# Reading a nanobody interface on a Dabb family protein, one substitution at a time

Our target today is a Dabb family protein from Actinocrinis sp., and the chain shown may be just one domain of it. The binder is a nanobody of 123 residues, numbered sequentially along the chain rather than by an antibody scheme.

Target sequence: MIRHIVMMKLKDGLGRDDPGVVAAADALTALGPALEPVRHWETHWCFGSRPVSNDFVLICDVDDEAALQAYLTDPEHRKVAAGLAEHFVLSVADFSYAA

Starting binder sequence: QVQLVESGGGLVQAGGSLRLSCTASGRTSRILAVAWFRQAPGKERDRVSAIIIKDGTAWYHDSVKGRFTISRDNAKNTVYLQMNSLKPEDTAVYYCAAYVSPGPDGSGNPAYWGQGTQVTVSS

Structure prediction before any mutation:
Amino acid sequence: MIRHIVMMKLKDGLGRDDPGVVAAADALTALGPALEPVRHWETHWCFGSRPVSNDFVLICDVDDEAALQAYLTDPEHRKVAAGLAEHFVLSVADFSYAA
Amino acid sequence: QVQLVESGGGLVQAGGSLRLSCTASGRTSRILAVAWFRQAPGKERDRVSAIIIKDGTAWYHDSVKGRFTISRDNAKNTVYLQMNSLKPEDTAVYYCAAYVSPGPDGSGNPAYWGQGTQVTVSS
């Protein structure tokens, strides 16, 4: 099992209630159930206001590296990821674990 | 904030059809996608189909593709799963799950789940 974590920090001058930000976060939230390779999918607005705090997080699971590559190259994922990158700085963590 | 109720399950002969309904109440305007999952005894809960509420984009697991159709009636806050050409392997508890907008209020939620409805396909 691979866990895919995306931490997202709002770009300067943007708020969580900006329509573009809400649309990007909603698009990501809706994406997982419509994708073949994913096993687990959740998104959260994060609490905390420290300089190291992030604003939004995706946590999902895929079976293996082939599933991860299928997810990353999916046209709908690429579209949603581009929208996120307009509003957030993204940081990614991928790791293997025994389910 | 969102409650889901499944209905339409039951006992059916192989080759038969059932239509499941998932009706949402509460803050239904926040619902972005609905998925159907199923769980057979001793097995993990598996995603069968999903629909994006905004545009009707649907996804199907390969095991049901061509036999099951997901649809929505937004006026009734209801998502349907039409199950045709049922097989004994389709026997499971079927759950609907709603993925809701996290919104700007700082609380994102995983999917909200219904209680499940039993589908039994006899040979």

Every structure here, and every increase, decrease or neutral effect I report, is a computational estimate and not a measurement. Whether any of these designs really binds is unknown.

Let's look at the site. On the target, a helix offers D26, T29 and A30, a loop runs through P33, A34, L35, E36 and V38, and strands bring R39, W45 and F56. On the binder, CDR1 places L32 against D26 and T29, and A33 against A30. From the framework, E44 forms a salt bridge with target R39, while R47 hydrogen-bonds to the loop's backbone and rests on P33. In CDR2, A50 sits on P33, I52 on A34, and W59 on A34 and E36, with a hydrogen bond to E36 as well. CDR3 brings Y99 to P33, S101 to D26 through a hydrogen bond, P102 to T29, W45 and F56, and P104 to R16. The backbone of G103 hydrogen-bonds to W45.

Each candidate alters the best design so far, which I call the baseline. Try guessing each outcome as the substitutions go up.

## A50M with G103L

The first candidate carries A50M in CDR2 and G103L in CDR3. Its predicted affinity is sharply decreased relative to the baseline, so the starting design stays. In the baseline, A50 is a small side chain resting on target P33, and G103 uses its backbone to hydrogen-bond with W45. Both replacements are much larger, and crowding is a plausible reason for the loss. The model finds no dependable placement for this variant, though, so we cannot see which change does the harm.

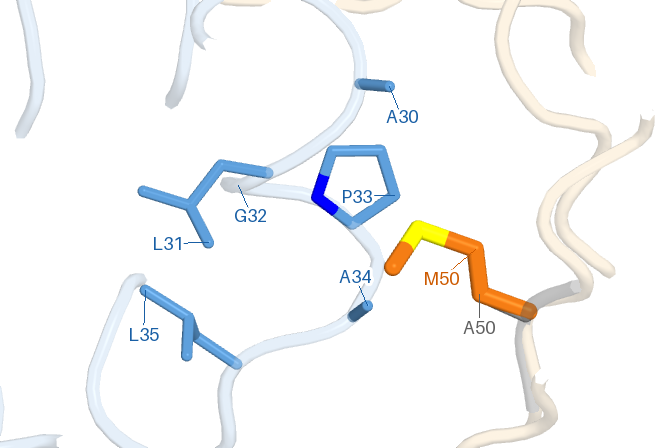
A50M on the binder, with the old side chain gray, the new one orange and target residues A30, L31, G32, P33, A34 and L35 blue; the variant is laid onto the earlier design's pose. Here and below, any dashes link polar atoms that lie close in one sampled model; a bond that most other predictions lack is treated as absent in the text.

## P102I with G108E

Next, two CDR3 substitutions: P102I and G108E. Following them, the binder is predicted to bind the target far more weakly, and the baseline is unchanged. P102 sits among target T29, W45 and F56, a pocket with two aromatic rings. G108 has only marginal contact with T43 and H44. Isoleucine is still nonpolar, but it brings neither an aromatic ring nor a polar group to that pocket, which may be part of the problem. With no trustworthy pose, the contacts cannot settle it.

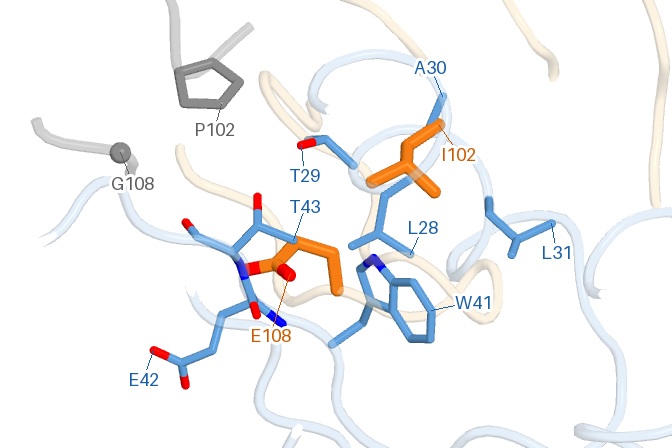
P102I and G108E, laid onto the earlier design's pose, with target residues L28, T29, A30, L31, W41, E42 and T43.

## I52T with G103N

Here the candidate pairs I52T in CDR2 with G103N in CDR3. It looks like a much worse binder than the baseline, by prediction, and is not carried forward. I52 lies against target A34, a contact between two nonpolar side chains. Threonine is smaller and more polar, so it may offer that surface less. G103, meanwhile, is the glycine whose backbone reaches W45, and asparagine adds bulk there. The variant's pose is unreliable, so the two effects stay tangled.

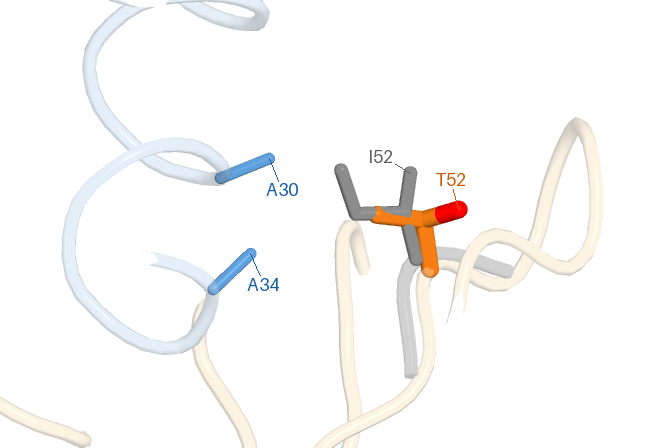
I52T, laid onto the earlier design's pose, with target residues A30 and A34.

## L32F with G103Y

Now L32F in CDR1 joins G103Y in CDR3. Predicted affinity is strongly decreased relative to the baseline, which holds its place. L32 touches D26 and T29 on the target helix, and G103 makes its backbone hydrogen bond to W45. Both positions receive an aromatic side chain larger than what was there, so lack of space is a reasonable suspicion. It remains only that, because the model does not settle on where this binder sits.

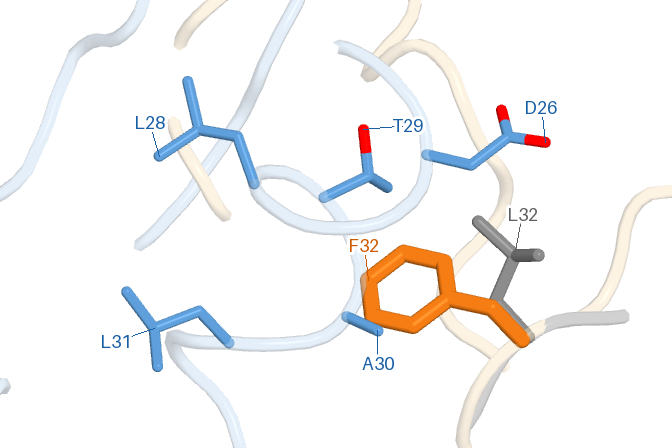
L32F, laid onto the earlier design's pose, with target residues D26, L28, T29, A30 and L31.

## L32S with G106N

The same CDR1 position returns with L32S, this time alongside G106N in CDR3. This binder is predicted to bind the target far more weakly, and the baseline stands. Serine is small and polar, so it probably gives up much of the nonpolar contact that L32 makes beside D26 and T29. G106 only grazes W45 in the baseline, and what asparagine does there is unclear. The predicted pose is too uncertain to divide the blame.

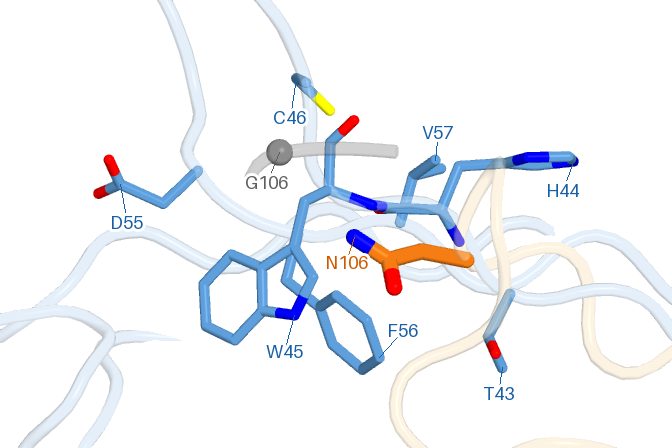
G106N, laid onto the earlier design's pose, with target residues T43, H44, W45, C46, D55, F56 and V57.

## I52D with G108S

This candidate has I52D in CDR2 and G108S in CDR3. It looks like a far worse binder than the baseline, again by prediction, and we leave it behind. I52 is the nonpolar residue against target A34, and aspartate replaces it with a shorter, negatively charged side chain. G108 has only slight contact with T43 and H44, and serine is a modest change. No reliable pose comes back, so the contacts don't explain the size of the drop.

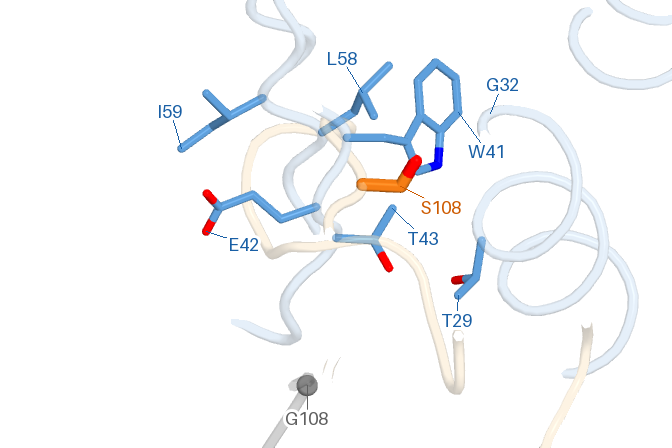
G108S, laid onto the earlier design's pose, with target residues T29, G32, W41, E42, T43, L58 and I59.

## I52R with P104T

Position 52 again, now as I52R, together with P104T in CDR3. Predicted affinity is greatly increased relative to the baseline, and this candidate becomes the new baseline. The side chain at 52 leaves A34, rests on A30 and forms a salt bridge with target E76, a residue the starting design does not engage. T104 keeps the contact with R16 and adds D17, while A33 moves from A30 to P33. The likeliest reason is charge: arginine is positive and E76 is negative. But the two substitutions arrive together, so neither can claim the whole gain.

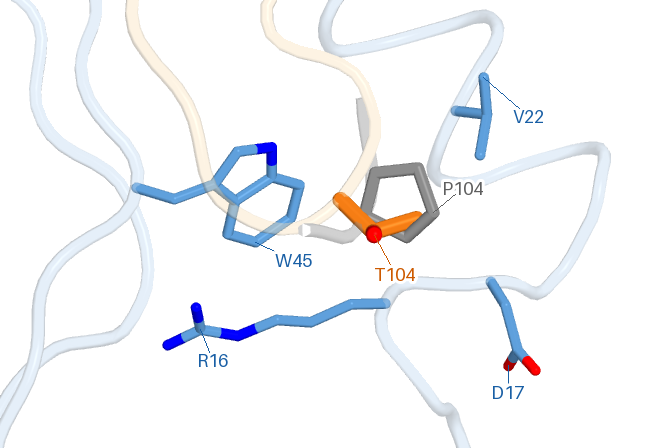
P104T, with target residues R16, D17, V22 and W45.

## T104I with N109Q

From the new baseline, the next candidate makes T104I and N109Q, both in CDR3. Following these substitutions, the binder is predicted to bind the target more weakly, so both are dropped. The contacts look almost intact. I104 still touches R16 and D17 and even gains a backbone hydrogen bond to R16, and Q109 stays against E42 just as N109 does. So the contact picture does not account for the loss. One possibility is that a nonpolar side chain suits the neighborhood of charged R16 and D17 less well than threonine.

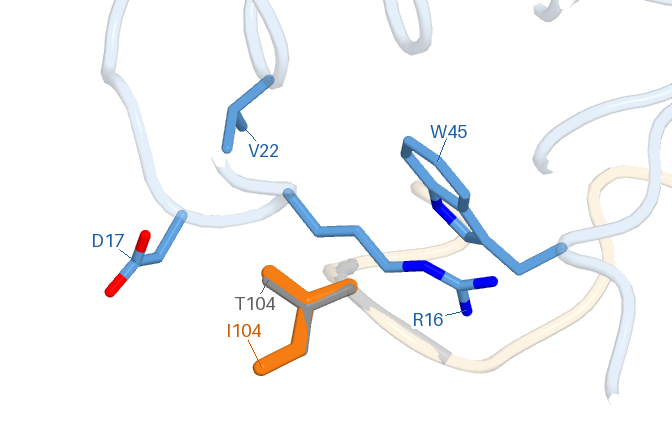
T104I, with target residues R16, D17, V22 and W45.

## L32F with G106P

L32F comes back, now with G106P in CDR3. This looks like a much worse binder than the baseline, as the model ranks it, and the baseline is kept. L32 is still on D26 and T29. G106 now has a real role, a hydrogen bond between its backbone and that of W45. Proline is more rigid than glycine, which may disturb that link, and phenylalanine is again larger than leucine. The pose is not dependable, and the pair cannot be separated.

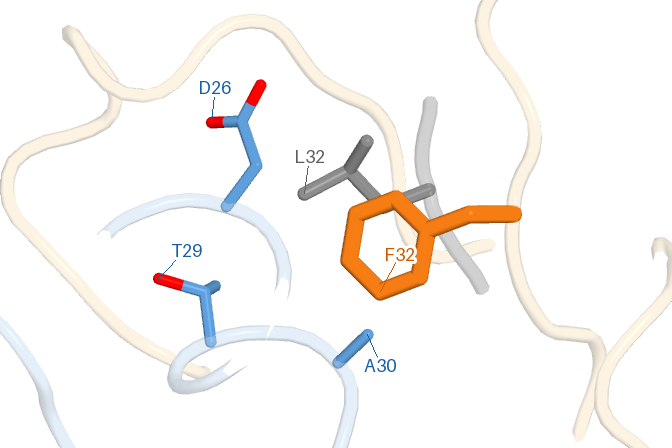
L32F, with target residues D26, T29 and A30.

## Y99R with D105A

Two CDR3 substitutions follow: Y99R and D105A. Predicted affinity is heavily decreased relative to the baseline, which goes forward unaltered. Y99 lays its aromatic side chain against target P33, and arginine swaps that ring for a positive charge with no partner we can identify. D105 has only faint contact with R16 and W45, and alanine removes its negative charge. Losing the ring is the more visible change, but without a firm pose that is a guess.

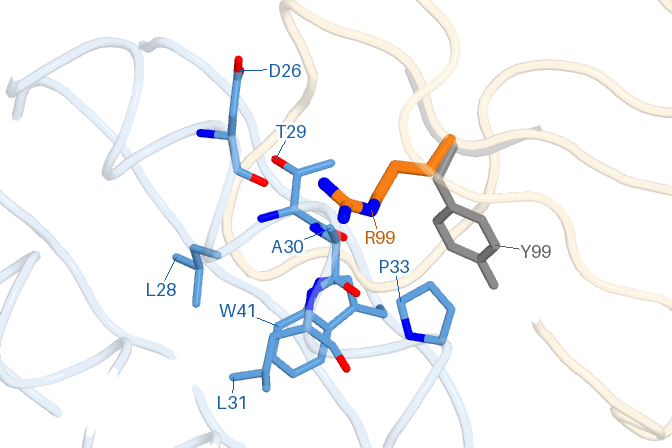
Y99R, laid onto the earlier design's pose, with target residues D26, L28, T29, A30, L31, P33 and W41.

## R52M with S107H

Now the newly placed arginine is replaced: R52M in CDR2, with S107H in CDR3. The binder is predicted to bind the target far more weakly, and R52 stays in the baseline. This time we have a pose to read. M52 still rests on A30, but the salt bridge with E76 is gone, as it must be with an uncharged side chain. S107 gives up its hydrogen bond to H44, and H107 reaches the same residue through its backbone instead. The whole pose also shifts: A33 leaves P33, R47 loses its hydrogen bond to the backbone of V38, and G106 loses its backbone link to W45. The missing charge is a sensible suspect, though S107H may contribute.

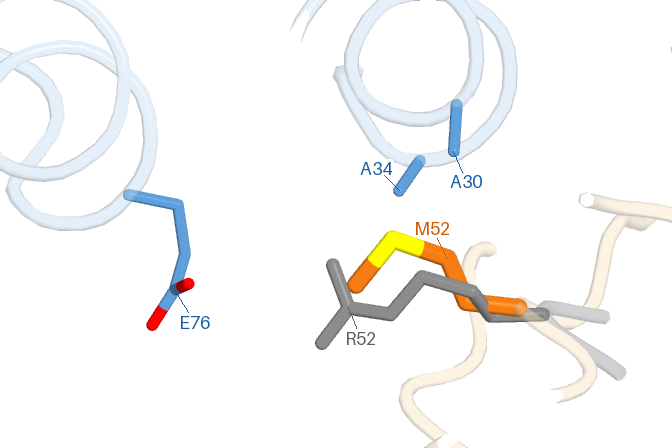
R52M, with target residues A30, A34 and E76.

## T104M with G108K

Back in CDR3, this candidate has T104M and G108K. It looks like a worse binder than the baseline, on the model's estimate, and is set aside. M104 abandons R16 and D17 for W45 and F47. K108 gains a salt bridge with target E42, but the backbone hydrogen bonds between G108 and T43 disappear. Also lost are A33's contact with P33 and G106's backbone bond with W45. The new salt bridge apparently does not repay those losses.

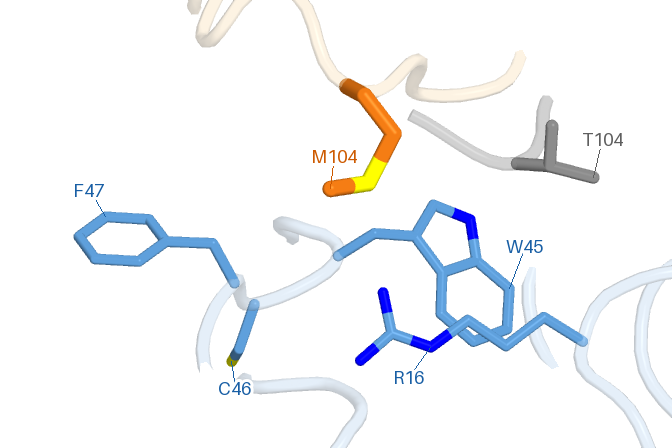
T104M, with the old binder laid onto the new pose and target residues R16, W45, C46 and F47.

## P102Y with G106D

Here are two more CDR3 substitutions, P102Y and G106D. Predicted affinity is increased relative to the baseline, a plain gain, and this candidate takes over as the baseline. P102 touches T29 and F56. Y102 trades T29 for W45, keeps F56, and its side chain hydrogen-bonds to T43, both to the backbone and to the side chain. D106 exchanges the backbone bond with W45 for a backbone hydrogen bond to R16. Elsewhere, R52 moves off A30's surface and hydrogen-bonds to the backbone of L31, while W59 does the same with the backbone of L35 and E36. Tyrosine probably suits this spot because it is both aromatic and polar, but G106D comes with it and may share in the gain.

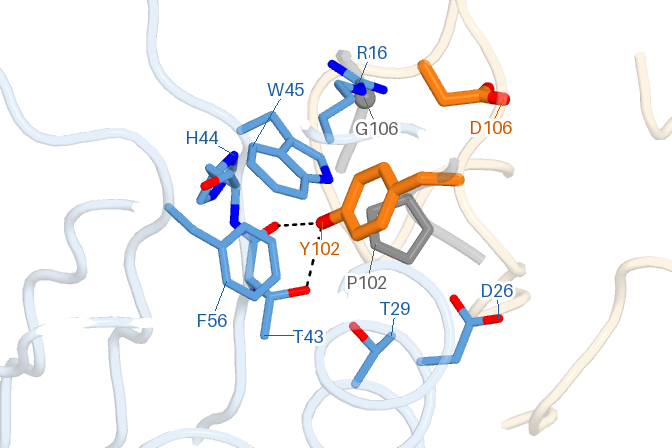
P102Y and G106D, with target residues R16, D26, T29, T43, H44, W45 and F56.

## Y99P with G103A

The next candidate combines Y99P and G103A in CDR3. Following them, the binder is predicted to bind the target far more weakly, and neither is retained. Y99 now sits on both T29 and P33, and proline takes away its large aromatic ring. G103 now makes its backbone hydrogen bond to R16, and alanine is the smallest side chain that could be added there. Losing the tyrosine ring is a likely cost, but the pose is unsettled and G103A is never seen alone.

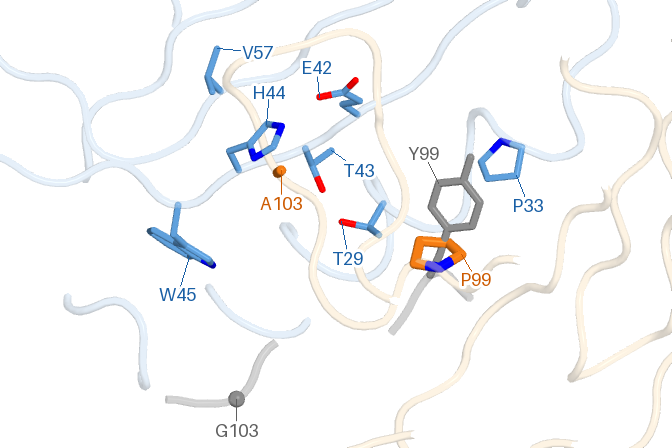
Y99P and G103A, laid onto the earlier design's pose, with target residues T29, P33, E42, T43, H44, W45 and V57.

## L32F with R52G

L32F appears once more, paired with R52G. The model makes this look like a much worse binder than the baseline, and the baseline remains. L32 now reaches D26, T29 and A30. R52 bonds to the backbone of A30 and L31 and keeps its salt bridge with E76. Glycine has no side chain to do any of that, which is reason enough to expect a loss, whatever L32F adds. The model offers no firm pose to check against.

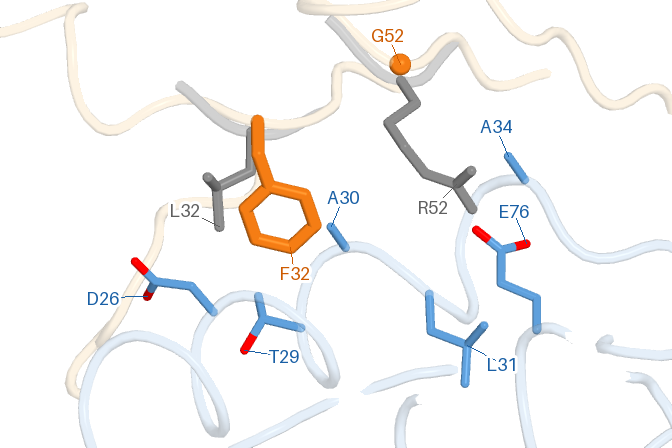
L32F and R52G, laid onto the earlier design's pose, with target residues D26, T29, A30, L31, A34 and E76.

## R52G with D106E

R52G is tried again, this time with D106E in CDR3. Predicted affinity is severely decreased relative to the baseline, so nothing changes hands. The argument about R52 holds: its side chain serves A30, L31 and E76, and glycine cannot replace it. D106E is gentler on paper, since glutamate keeps the negative charge and is only longer, and the contact at 106 comes from the backbone. Still, the pose is not reliable, so D106E cannot be cleared.

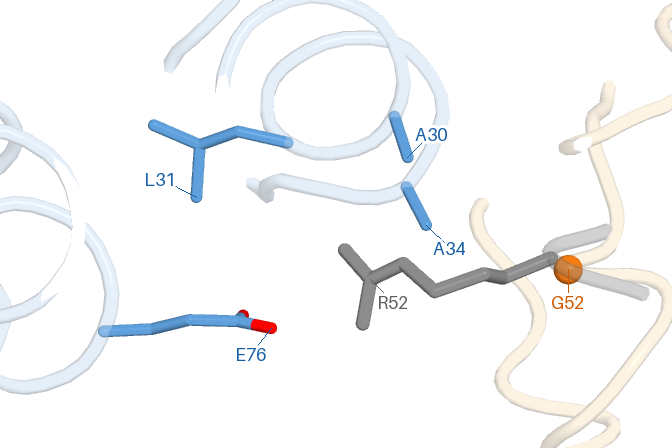
R52G, laid onto the earlier design's pose, with target residues A30, L31, A34 and E76.

## R52I with Y102P

This candidate puts two starting residues back, through R52I and Y102P. The binder is predicted to bind the target far more weakly, and the baseline keeps both R52 and Y102. The pose is readable. I52 returns to A34, without the salt bridge or the backbone hydrogen bonds. P102 returns to T29 and F56, without the hydrogen bonds to T43 or the contact with W45. W59 also loses its bonds to the backbone of L35 and E36, and D62 loses a salt bridge with target R39. Lost charge and polarity fit the drop, though we cannot say how it divides between the two positions.

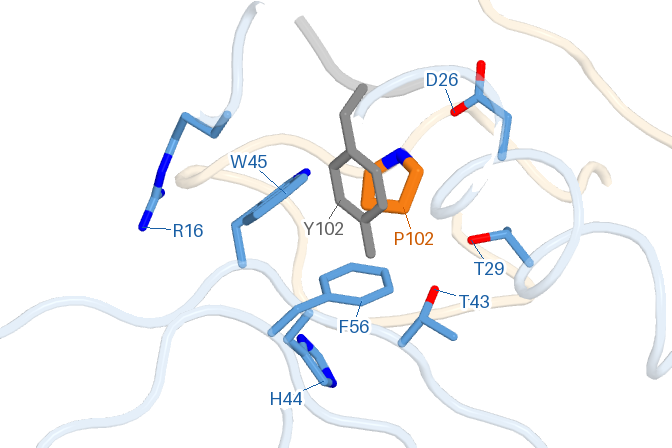
Y102P, with target residues R16, D26, T29, T43, H44, W45 and F56.

## L32E with R52K

Now L32E meets R52K. It looks like a far worse binder than the baseline, by prediction, and goes no further. Lysine keeps the positive charge that could face E76, so R52K alone might seem mild. L32E is harsher: it puts a negative charge where leucine sits beside target D26, also negative, and repulsion is a fair inference. With no dependable pose, we can't tell whether lysine would serve at 52 in better company.

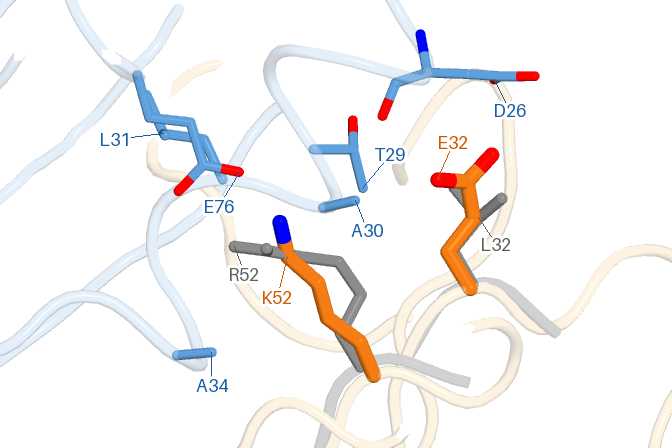
L32E and R52K, laid onto the earlier design's pose, with target residues D26, T29, A30, L31, A34 and E76.

## L32D with Y102N

The last candidate carries L32D and Y102N. Predicted affinity falls far below that of the baseline, which therefore stands. L32D raises the same concern as L32E, a negative charge close to D26. Y102N keeps a polar group but loses the aromatic ring that lies against W45 and F56. Either could hurt, and the uncertain pose does not tell them apart.

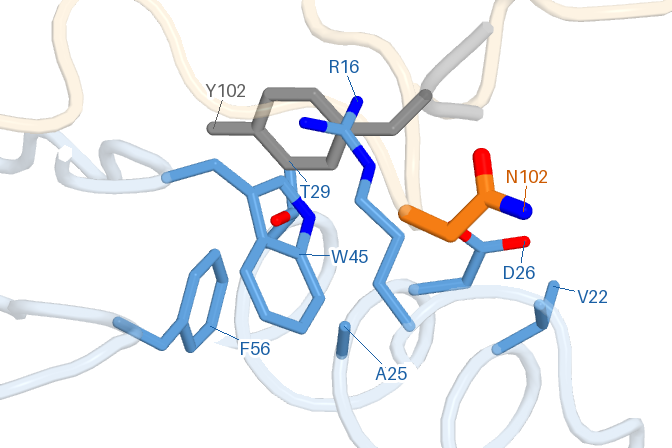
Y102N, laid onto the earlier design's pose, with target residues R16, V22, A25, D26, T29, W45 and F56.

## The design we end with

The overall best is the starting nanobody with I52R, P104T, P102Y and G106D, and it is predicted to be a far better binder than the start.

Final binder sequence: QVQLVESGGGLVQAGGSLRLSCTASGRTSRILAVAWFRQAPGKERDRVSAIRIKDGTAWYHDSVKGRFTISRDNAKNTVYLQMNSLKPEDTAVYYCAAYVSYGTDDSGNPAYWGQGTQVTVSS

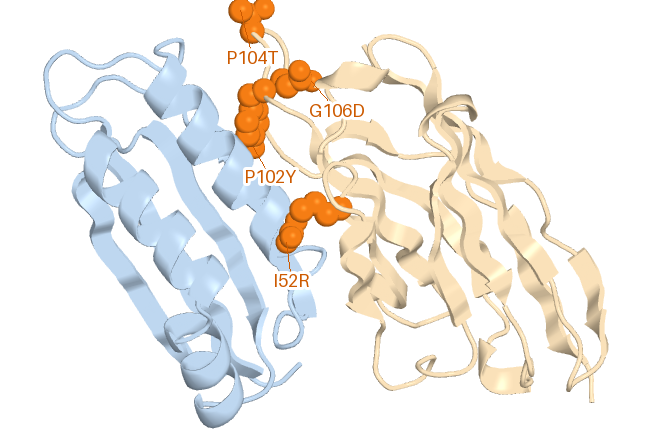
The whole final complex, with the target pale blue, the binder pale orange, and the side chains that differ from the start as orange spheres.

## What this target wants from a binder

The predictions favor a long, positively charged side chain at binder position 52, where arginine meets E76 and the backbone of A30 and L31. Threonine, aspartate, methionine, glycine and isoleucine all appear in candidates that fare far worse. So does lysine, but only beside L32E, so it remains an open question.

At 102, they favor a side chain that is both aromatic and polar. Tyrosine reaches W45, F56 and T43, whereas candidates with isoleucine, proline or asparagine there rank lower, each with a second change in play.

At 32, they favor leucine against D26, T29 and A30. Phenylalanine, serine, glutamate and aspartate all sit in losing pairs, so avoid extra bulk, lost nonpolar surface and above all negative charge near D26. At 99, tyrosine's ring on T29 and P33 looks worth keeping over arginine or proline.

Glycine seems the safe choice at 103, since every candidate with a side chain there does far worse, though never as a lone change. At 104, threonine near R16 and D17 is preferred to isoleucine or methionine, with the same caution. Aspartate at 106 arrives with the second gain, but its own share is unknown.

Finally, some modelled contacts are never tested by substitution: R47 on the P33 to V38 loop, W59 on A34, L35 and E36, S101 with D26, D62 with R39, and K65 with E36. Keeping them is the cautious choice, and only an experiment can say whether any of this holds at the bench.